Q: An arginine stands out from a helix of the target, a DUF721 domain-containing protein from Bacteroidia, and the binder, an antibody Fv, reaches toward it. These are the sequences.

Target: MRRSNTQNLGQLLKDFVRDQRIDGKMKELEVVGHCQEMLGQTMGRYLRHISVKDGVLYLDLESSVVRSELMMLREELRARLNEKMGEEVIRKVVLR

Starting design: VH: EVQLQQSGPELVKPGASVKISCKTSGYTFTSGSMYWVKQSLGKSLEWIGGNIIVDDETTYKQFFKGKATLTVDKSSSTAYMELRSLTSEDSAVYYCARSDYLNGGAMDFWGQGTSVTVSS VL: DIVMTQSQKFMSTSVGDRVSVTCKSSQNVGRYLAWYQQKPGQSPKALIYSADTRFSGVPDHFTGSGSGTDFTLTISNVQSADLAEYFCQQYNSEPYTFGGGTKLEIK

In silico complex, binder last:
Amino acid sequence: MRRSNTQNLGQLLKDFVRDQRIDGKMKELEVVGHCQEMLGQTMGRYLRHISVKDGVLYLDLESSVVRSELMMLREELRARLNEKMGEEVIRKVVLR
Amino acid sequence: EVQLQQSGPELVKPGASVKISCKTSGYTFTSGSMYWVKQSLGKSLEWIGGNIIVDDETTYKQFFKGKATLTVDKSSSTAYMELRSLTSEDSAVYYCARSDYLNGGAMDFWGQGTSVTVSS
Amino acid sequence: DIVMTQSQKFMSTSVGDRVSVTCKSSQNVGRYLAWYQQKPGQSPKALIYSADTRFSGVPDHFTGSGSGTDFTLTISNVQSADLAEYFCQQYNSEPYTFGGGTKLEIK
Repeated sequence: MRRSNTQNLGQLLKDFVRDQRIDGKMKELEVVGHCQEMLGQTMGRYLRHISVKDGVLYLDLESSVVRSELMMLREELRARLNEKMGEEVIRKVVLR
Repeated sequence: EVQLQQSGPELVKPGASVKISCKTSGYTFTSGSMYWVKQSLGKSLEWIGGNIIVDDETTYKQFFKGKATLTVDKSSSTAYMELRSLTSEDSAVYYCARSDYLNGGAMDFWGQGTSVTVSS
Repeated sequence: DIVMTQSQKFMSTSVGDRVSVTCKSSQNVGRYLAWYQQKPGQSPKALIYSADTRFSGVPDHFTGSGSGTDFTLTISNVQSADLAEYFCQQYNSEPYTFGGGTKLEIK
């Protein structure tokens, strides 16, 4: 009654890896959304791009003075984002 | 601790001007915006405008353009609002309120308020 | 300008009860909604931002919810210290605007 163990296991592993990648991508999108909400229109207008890769949040900013001020808030931002997620999604914030 | 200390009550005549101060302490002055809010007796809160201090921008509700002038002095960590050509309709309590840049425009700390009374 | 409407001007409740203060915006404000508490003779105090996020030090019996145009501040296990006026505020678009307030009376 069983399919070939080698063929079934290989397909199940591919499906599992795909599902884990999608779940990780959804968490990244959710974190980006929370960050945009926190910055609002006041700081969001200086935000050229926002992305997450390997637990690192990248904020690309159009203004050097804004970047300097947000630099002082990096840990607060990281902590609030992780609290909203209910887990440690972001381990580091990088301002560019 | 974050504190916003406003100047004391003002009793003034119609047509005069008044300048209200909001001295801050306990945080880096440039790390947030400073807004001003009017509260007339028995009425809700009305946003006047504010300074986005990091880039020296000032924003006003249209009604208050020409009535209010919002400035900051970074060296003394103090925000100011000047109200000109005062009438009885300007009698209210005026608040300064900070919004740090992670609050998006919500106001986390408020001054104690400055009562302005315009009497004939 | 975005009009913020708090349809209940006064609400009466008892200690230990659960009360909900509502706020409706004339336009979609997303989640850019804050709640403030003002006790008699005091300046407003920050409670909630981003519709549902408590400011630091705010007791957890204050809960915010909603998005878009309909928002609710829920006060569970109401205490005598919750006697105050409550205001919503949108910060989606300038000019930022406040609701007319809801006065909570504790009996």

How do the two meet?

A: That arginine is the target's Arg80, on a mostly helical site. Heavy-chain CDR-H3 lies against it and against target Met43, Leu73 and Leu77. CDR-H2 covers target Thr42, Tyr46 and Val65, while the light chain meets target Glu37 and Lys84. Numbering is sequential along each chain, and binder residues always carry a heavy-chain or light-chain label. All structures and binding effects here are computed, and none is measured.

Q: What does heavy-chain Tyr101→Leu, in CDR-H3, do to the starting design?

A: It causes a large predicted loss. The tyrosine rests against target Met43, and with leucine the model cannot place the antibody reliably. The ring may be a support that this version of the interface cannot spare.

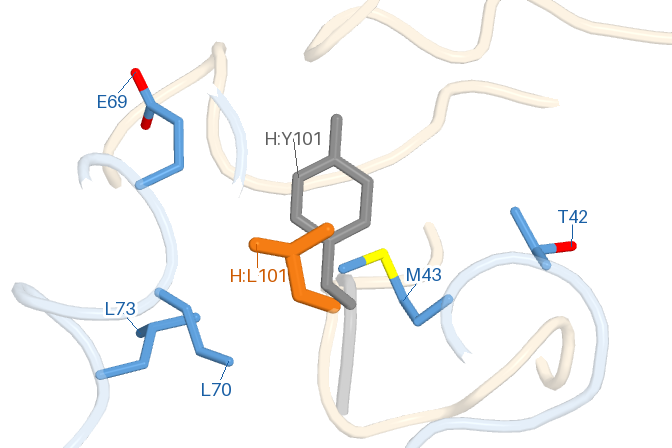
Heavy-chain Tyr101→Leu is shown near target Met43, Glu69 and Leu73, with the old side chain gray, the new one orange and target residues blue. Only one of the repeated predictions is pictured each time, with dashes for its possible hydrogen bonds; the text counts only contacts that most of the models share.

Q: And next door, heavy-chain Leu102→Ile?

A: This mutant is far less likely to bind, by the model. The leucine nestles among target Leu73, Glu76, Leu77 and Arg80, whereas isoleucine yields no dependable arrangement. Both are hydrophobic and equal in size, but isoleucine branches closer to the backbone, so shape probably matters here.

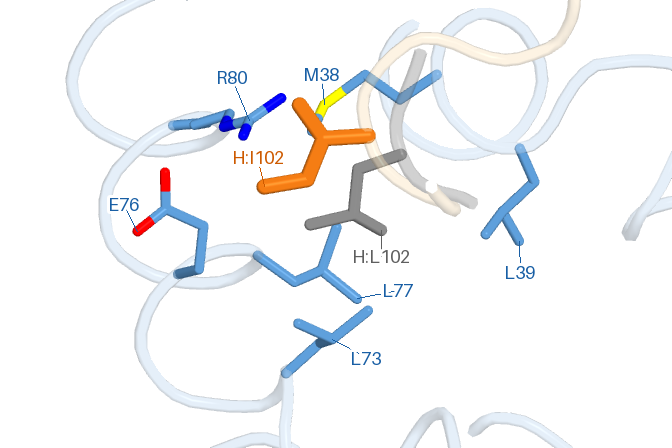
Heavy-chain Leu102→Ile is laid onto the earlier design's pose, beside target Leu73, Glu76, Leu77 and Arg80.

Q: What about heavy-chain Asp100→His, in the same loop?

A: Predicted binding is much stronger, and this becomes the working design. The aspartate's salt bridge to target Arg80 gives way to a histidine ring lying against target Leu73. Heavy-chain Tyr101 also gains contact with target Glu69, and light-chain Glu94 forms a salt bridge with target Arg45. Covering the leucine, and shedding a negative charge near target Glu76, may be worth more than the original ion pair.

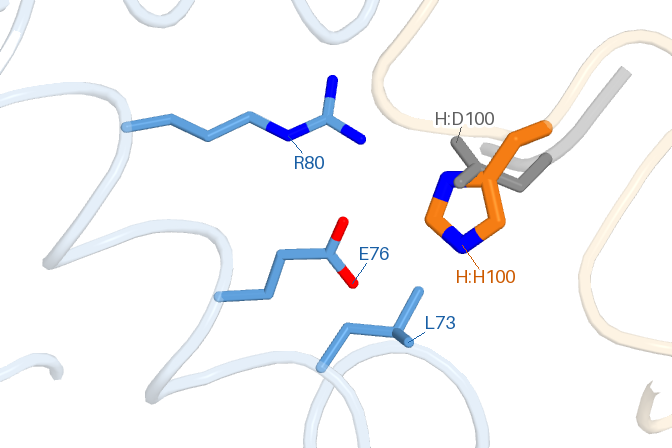
Heavy-chain Asp100→His is shown with target Leu73, Glu76 and Arg80.

Q: With the histidine in place, how does heavy-chain Tyr101→Leu fare?

A: Predicted binding is about unchanged, so the tyrosine stays. Leucine keeps the contacts with target Met43 and Glu69 and trades target Thr42 for Leu73. Heavy-chain Val54 reaches target Met43, and the salt bridge to target Arg45 passes from light-chain Glu94 to heavy-chain Asp55. The histidine seems to steady the interface enough to make the tyrosine ring dispensable.

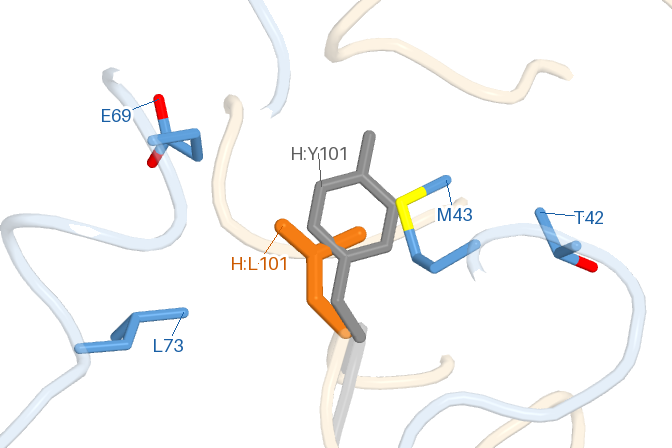
Heavy-chain Tyr101→Leu is shown with target Thr42, Met43, Glu69 and Leu73.

Q: What happens with heavy-chain Thr28→Asn, in CDR-H1?

A: The model sees no real difference, and the replacement is not kept. Threonine has no consistent contact with the target, and asparagine only grazes target Glu69 and Met72. The position appears too peripheral for this polar exchange to count.

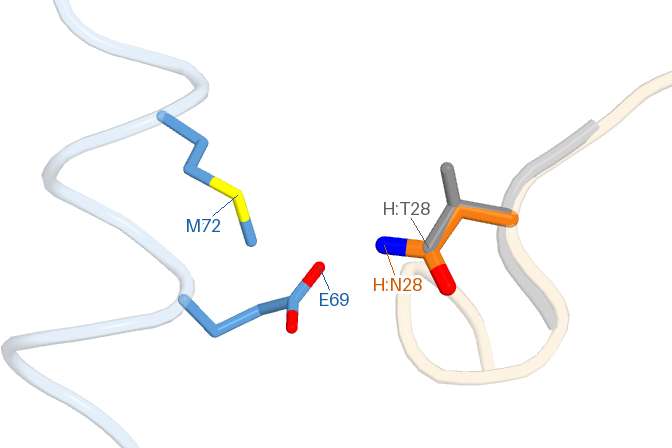
Heavy-chain Thr28→Asn is shown with target Glu69 and Met72.

Q: How about heavy-chain Tyr101→Asn?

A: The result is a large predicted loss. The tyrosine lies against target Thr42, Met43 and Glu69, but with asparagine the model settles on no trustworthy complex. Since leucine is tolerated in this same background, the position probably needs nonpolar bulk, which a small amide lacks.

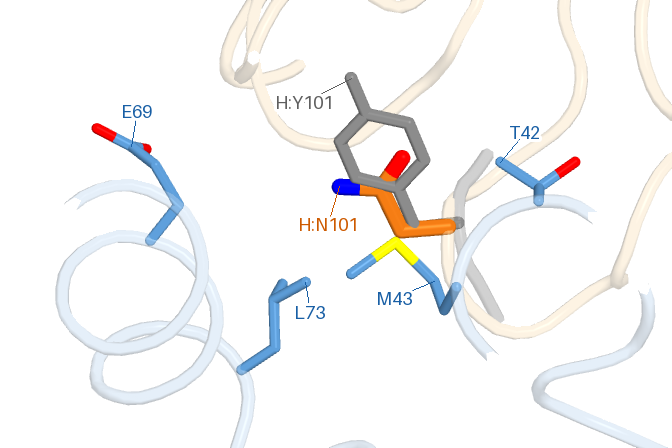
Heavy-chain Tyr101→Asn is shown with target Thr42, Met43, Glu69 and Leu73.

Q: What does heavy-chain Leu102→Tyr do?

A: Predicted binding is much weaker. The leucine fits against target Glu76, Leu77 and Arg80, and its backbone hydrogen-bonds to that arginine. With tyrosine, the antibody's placement becomes uncertain. Taken with the isoleucine result, this suggests a snug recess that accepts neither different branching nor a large ring.

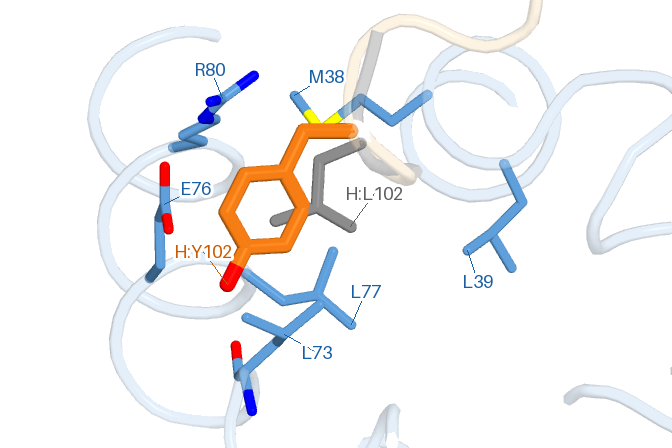
Heavy-chain Leu102→Tyr is laid onto the earlier design's pose, beside target Leu73, Glu76, Leu77 and Arg80.

Q: And heavy-chain Asn103→Tyr, one step along CDR-H3?

A: That mutant is less likely to bind, by the model. Asparagine hydrogen-bonds to target Arg80, while tyrosine merely leans against it. Aromatic rings often pair well with arginine, but here the contact apparently does not repay the lost hydrogen bond.

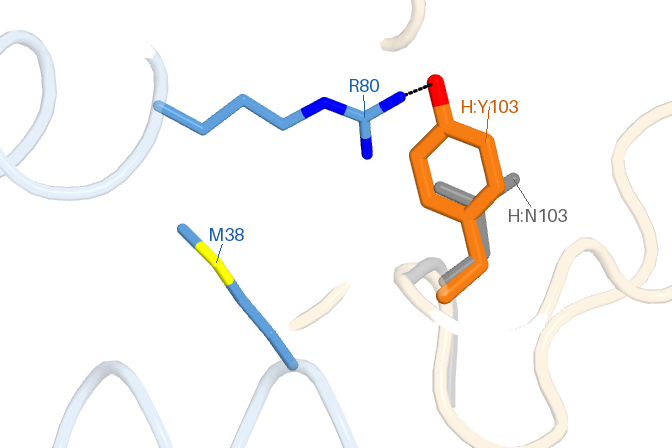
Heavy-chain Asn103→Tyr is shown with target Met38 and Arg80.

Q: What comes of light-chain Arg31→Asn, in CDR-L1?

A: It brings a predicted loss, so the arginine stays. Arginine lies along target Glu37 and forms a salt bridge with it, though it also sits near the like charge of target Lys84. Asparagine avoids that repulsion and still touches and hydrogen-bonds to the glutamate. The salt bridge seems to be worth more than the relief.

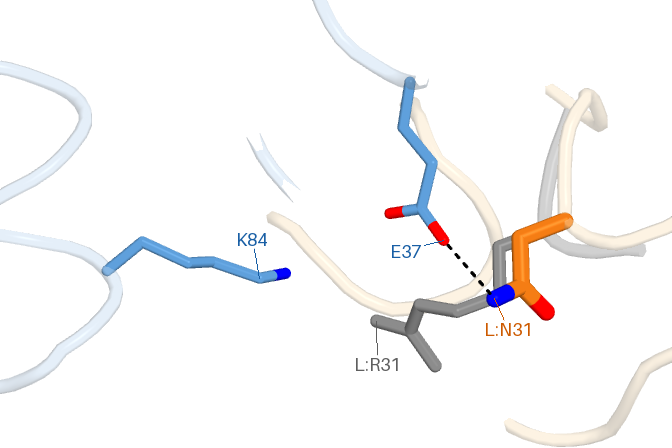
Light-chain Arg31→Asn is shown with target Glu37 and Lys84.

Q: What about heavy-chain Asn103→Pro?

A: The predicted loss is large. The model finds no convincing way to seat the antibody once the asparagine, which hydrogen-bonds to target Arg80, becomes proline. Like tyrosine, proline removes the side-chain amide. It also restricts the backbone and lacks an NH, which may disturb the loop where it meets target Met38.

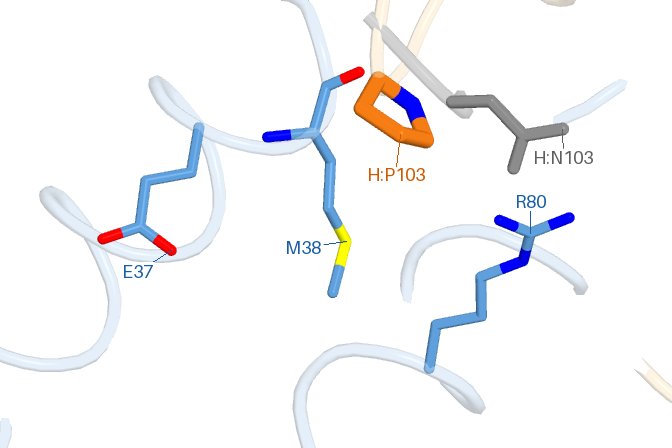
Heavy-chain Asn103→Pro is laid onto the earlier design's pose, beside target Glu37, Met38 and Arg80.

Q: How does heavy-chain Asp55→Thr, in CDR-H2, turn out?

A: It gives a predicted gain and joins heavy-chain His100 in the working design. Threonine keeps the aspartate's hydrogen bond to target Tyr46 and also presses against that residue, although heavy-chain Val54 loses touch with target Val66. A compact, neutral side chain with a methyl group plausibly suits this aromatic neighbor better than a carboxylate does.

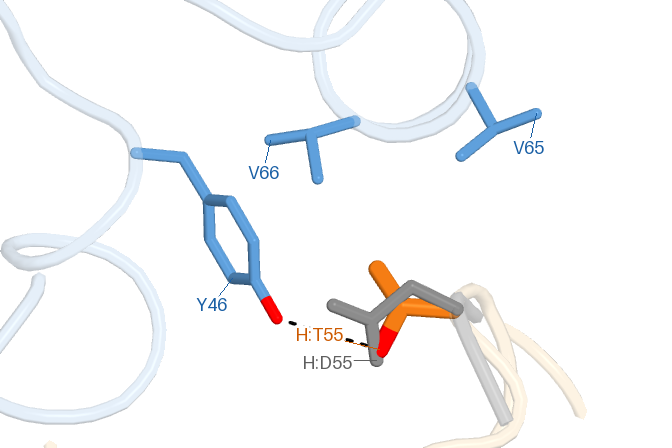
Heavy-chain Asp55→Thr is shown with target Tyr46, Val65 and Val66.

Q: And heavy-chain Ser31→Thr, in CDR-H1?

A: Predicted binding stays about level, and serine remains. It only brushes target Glu69, and threonine adds an equally faint contact with target Leu73. The extra methyl group probably buries too little surface to matter.

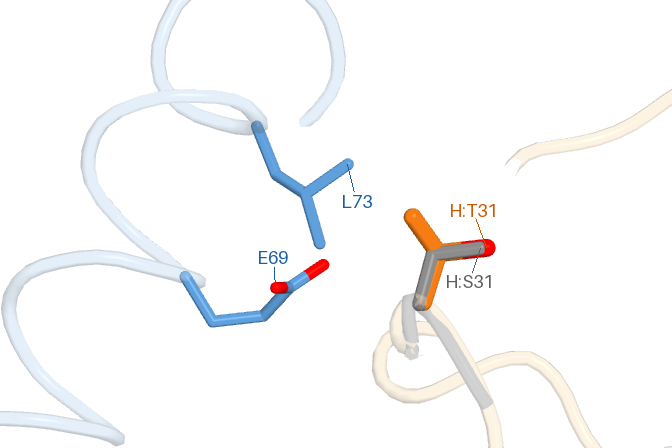
Heavy-chain Ser31→Thr is shown with target Glu69 and Leu73.

Q: What does heavy-chain Ser33→Arg do in that loop?

A: Predicted binding is weaker. Serine just skims target Thr42, whereas arginine makes fuller contact, and light-chain Asn92 gains a hydrogen bond to target Gln41. However, heavy-chain Tyr101 loses target Thr42, heavy-chain Thr55 loses its hydrogen bond to target Tyr46, and the salt bridge from light-chain Glu94 to target Arg45 disappears. The long, charged side chain seems to make room for itself at its neighbors' expense.

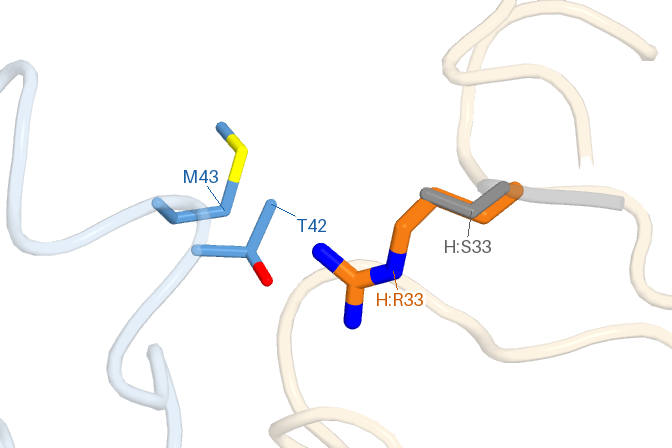
Heavy-chain Ser33→Arg is shown with target Thr42 and Met43.

Q: What about heavy-chain Tyr101→Leu, now that the working design has both heavy-chain His100 and Thr55?

A: Here the mutant is more likely to bind, by the model, and it becomes the working design. Leucine again touches target Met43, Glu69 and Leu73 and gives up target Thr42. Heavy-chain Val54 gains target Met43, and the backbone of heavy-chain Leu102 hydrogen-bonds to target Arg80. Lost are the heavy-chain Thr55 hydrogen bond to target Tyr46 and the light-chain Glu94 salt bridge to target Arg45.

The leucine's own contacts match those in the earlier neutral result, so they do not explain the gain. The same replacement has gone from harmful to neutral to helpful in the predictions as the residues around it change.

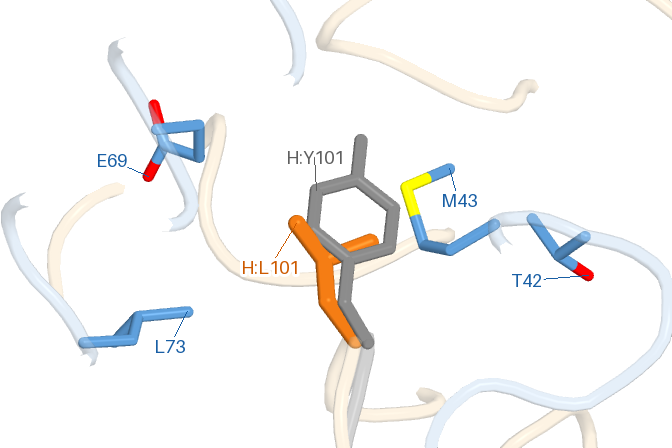
Heavy-chain Tyr101→Leu is shown beside target Thr42, Met43, Glu69 and Leu73.

Q: What follows from heavy-chain Thr55→Glu?

A: A large predicted loss follows. Glutamate keeps the threonine's contact with target Tyr46, adds target Val66 and hydrogen-bonds to target Ser63, but the backbone of heavy-chain Ser31 loses its hydrogen bond to target Glu69. Extra contacts need not help: a long, charged side chain may be costly against this largely nonpolar patch. That would fit threonine's advantage over aspartate too.

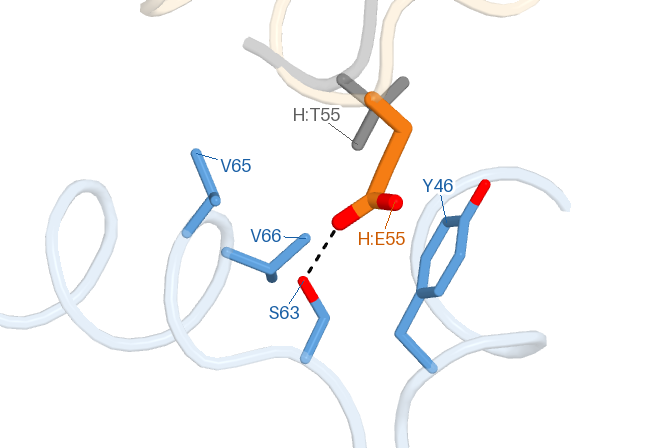
Heavy-chain Thr55→Glu is shown with target Tyr46, Ser63, Val65 and Val66.

Q: And heavy-chain Tyr35→Leu, at the end of CDR-H1?

A: The model makes this mutant far less likely to bind. Tyrosine has only a glancing contact with target Thr42, and leucine has no lasting one. Heavy-chain Ile52 gains target Arg45 and Tyr46, and heavy-chain Thr55 recovers its hydrogen bond to target Tyr46. Meanwhile heavy-chain Val54 leaves target Met43, and light-chain Tyr49 loses a hydrogen bond to target Arg80. The residue's own faint contact hardly explains so large an effect, so its ring may be supporting the surrounding loops.

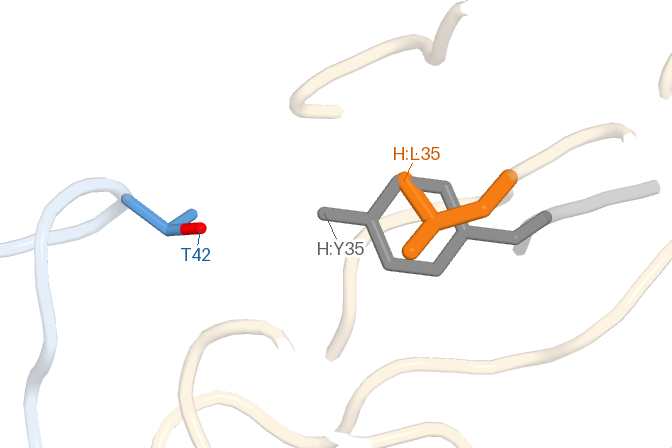
Heavy-chain Tyr35→Leu is shown with target Thr42.

Q: How does light-chain Asn92→Phe, in CDR-L3, compare?

A: Predicted binding is much the same, and the replacement is not carried forward. Either side chain only grazes target Gln41. Heavy-chain Tyr35 gains a hydrogen bond to target Thr42 and light-chain Glu94 regains its salt bridge to target Arg45, while heavy-chain Leu102 stops resting against target Arg80. These shifts may roughly cancel.

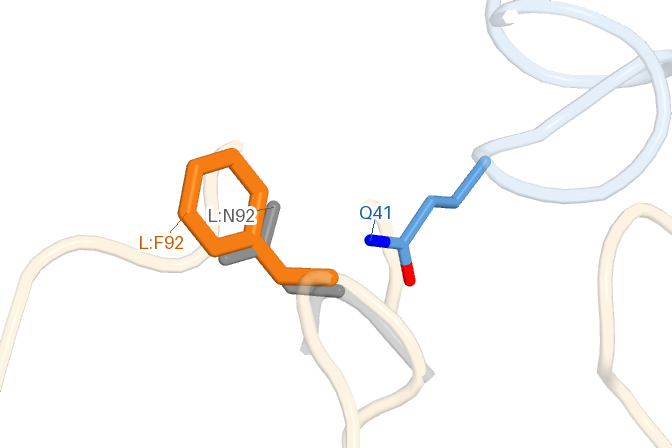
Light-chain Asn92→Phe is shown with target Gln41.

Q: Which design comes out best overall?

A: It is the one carrying heavy-chain Asp55→Thr + Asp100→His + Tyr101→Leu. Its predicted binding is much stronger than that of the starting design, and the model is confident of its interface.

Final design: VH: EVQLQQSGPELVKPGASVKISCKTSGYTFTSGSMYWVKQSLGKSLEWIGGNIIVTDETTYKQFFKGKATLTVDKSSSTAYMELRSLTSEDSAVYYCARSHLLNGGAMDFWGQGTSVTVSS VL: DIVMTQSQKFMSTSVGDRVSVTCKSSQNVGRYLAWYQQKPGQSPKALIYSADTRFSGVPDHFTGSGSGTDFTLTISNVQSADLAEYFCQQYNSEPYTFGGGTKLEIK

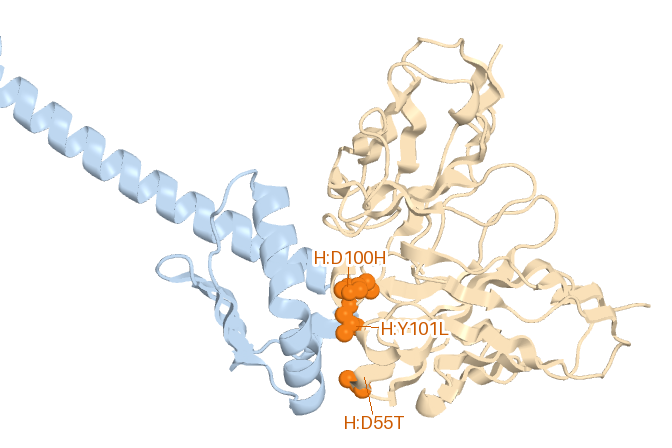
The whole final complex is shown with the target pale blue, the binder pale orange and the side chains that differ from the start as orange spheres.

Q: What does this target want from a binder?

A: The predictions favor a closely fitted CDR-H3 over target Met43, Leu73, Leu77 and Arg80. That means histidine rather than aspartate at heavy-chain 100, and leucine at heavy-chain 102. Heavy-chain 101 needs nonpolar bulk, with leucine ahead of tyrosine only once heavy-chain His100 and Thr55 are both present. Heavy-chain Asn103 is worth keeping, and in the final model it and heavy-chain Gly104 make backbone hydrogen bonds with target Met38.

Around that core, the predictions favor a compact, neutral threonine at heavy-chain 55 against target Tyr46, a small residue at heavy-chain 33, tyrosine at heavy-chain 35, and a positive charge at light-chain 31 facing target Glu37. The replacements tried at heavy-chain 28 and 31 and light-chain 92 make little predicted difference. The choices to avoid are isoleucine or tyrosine at heavy-chain 102, asparagine at heavy-chain 101, proline or tyrosine at heavy-chain 103, leucine at heavy-chain 35, and long, charged side chains at heavy-chain 33 or 55.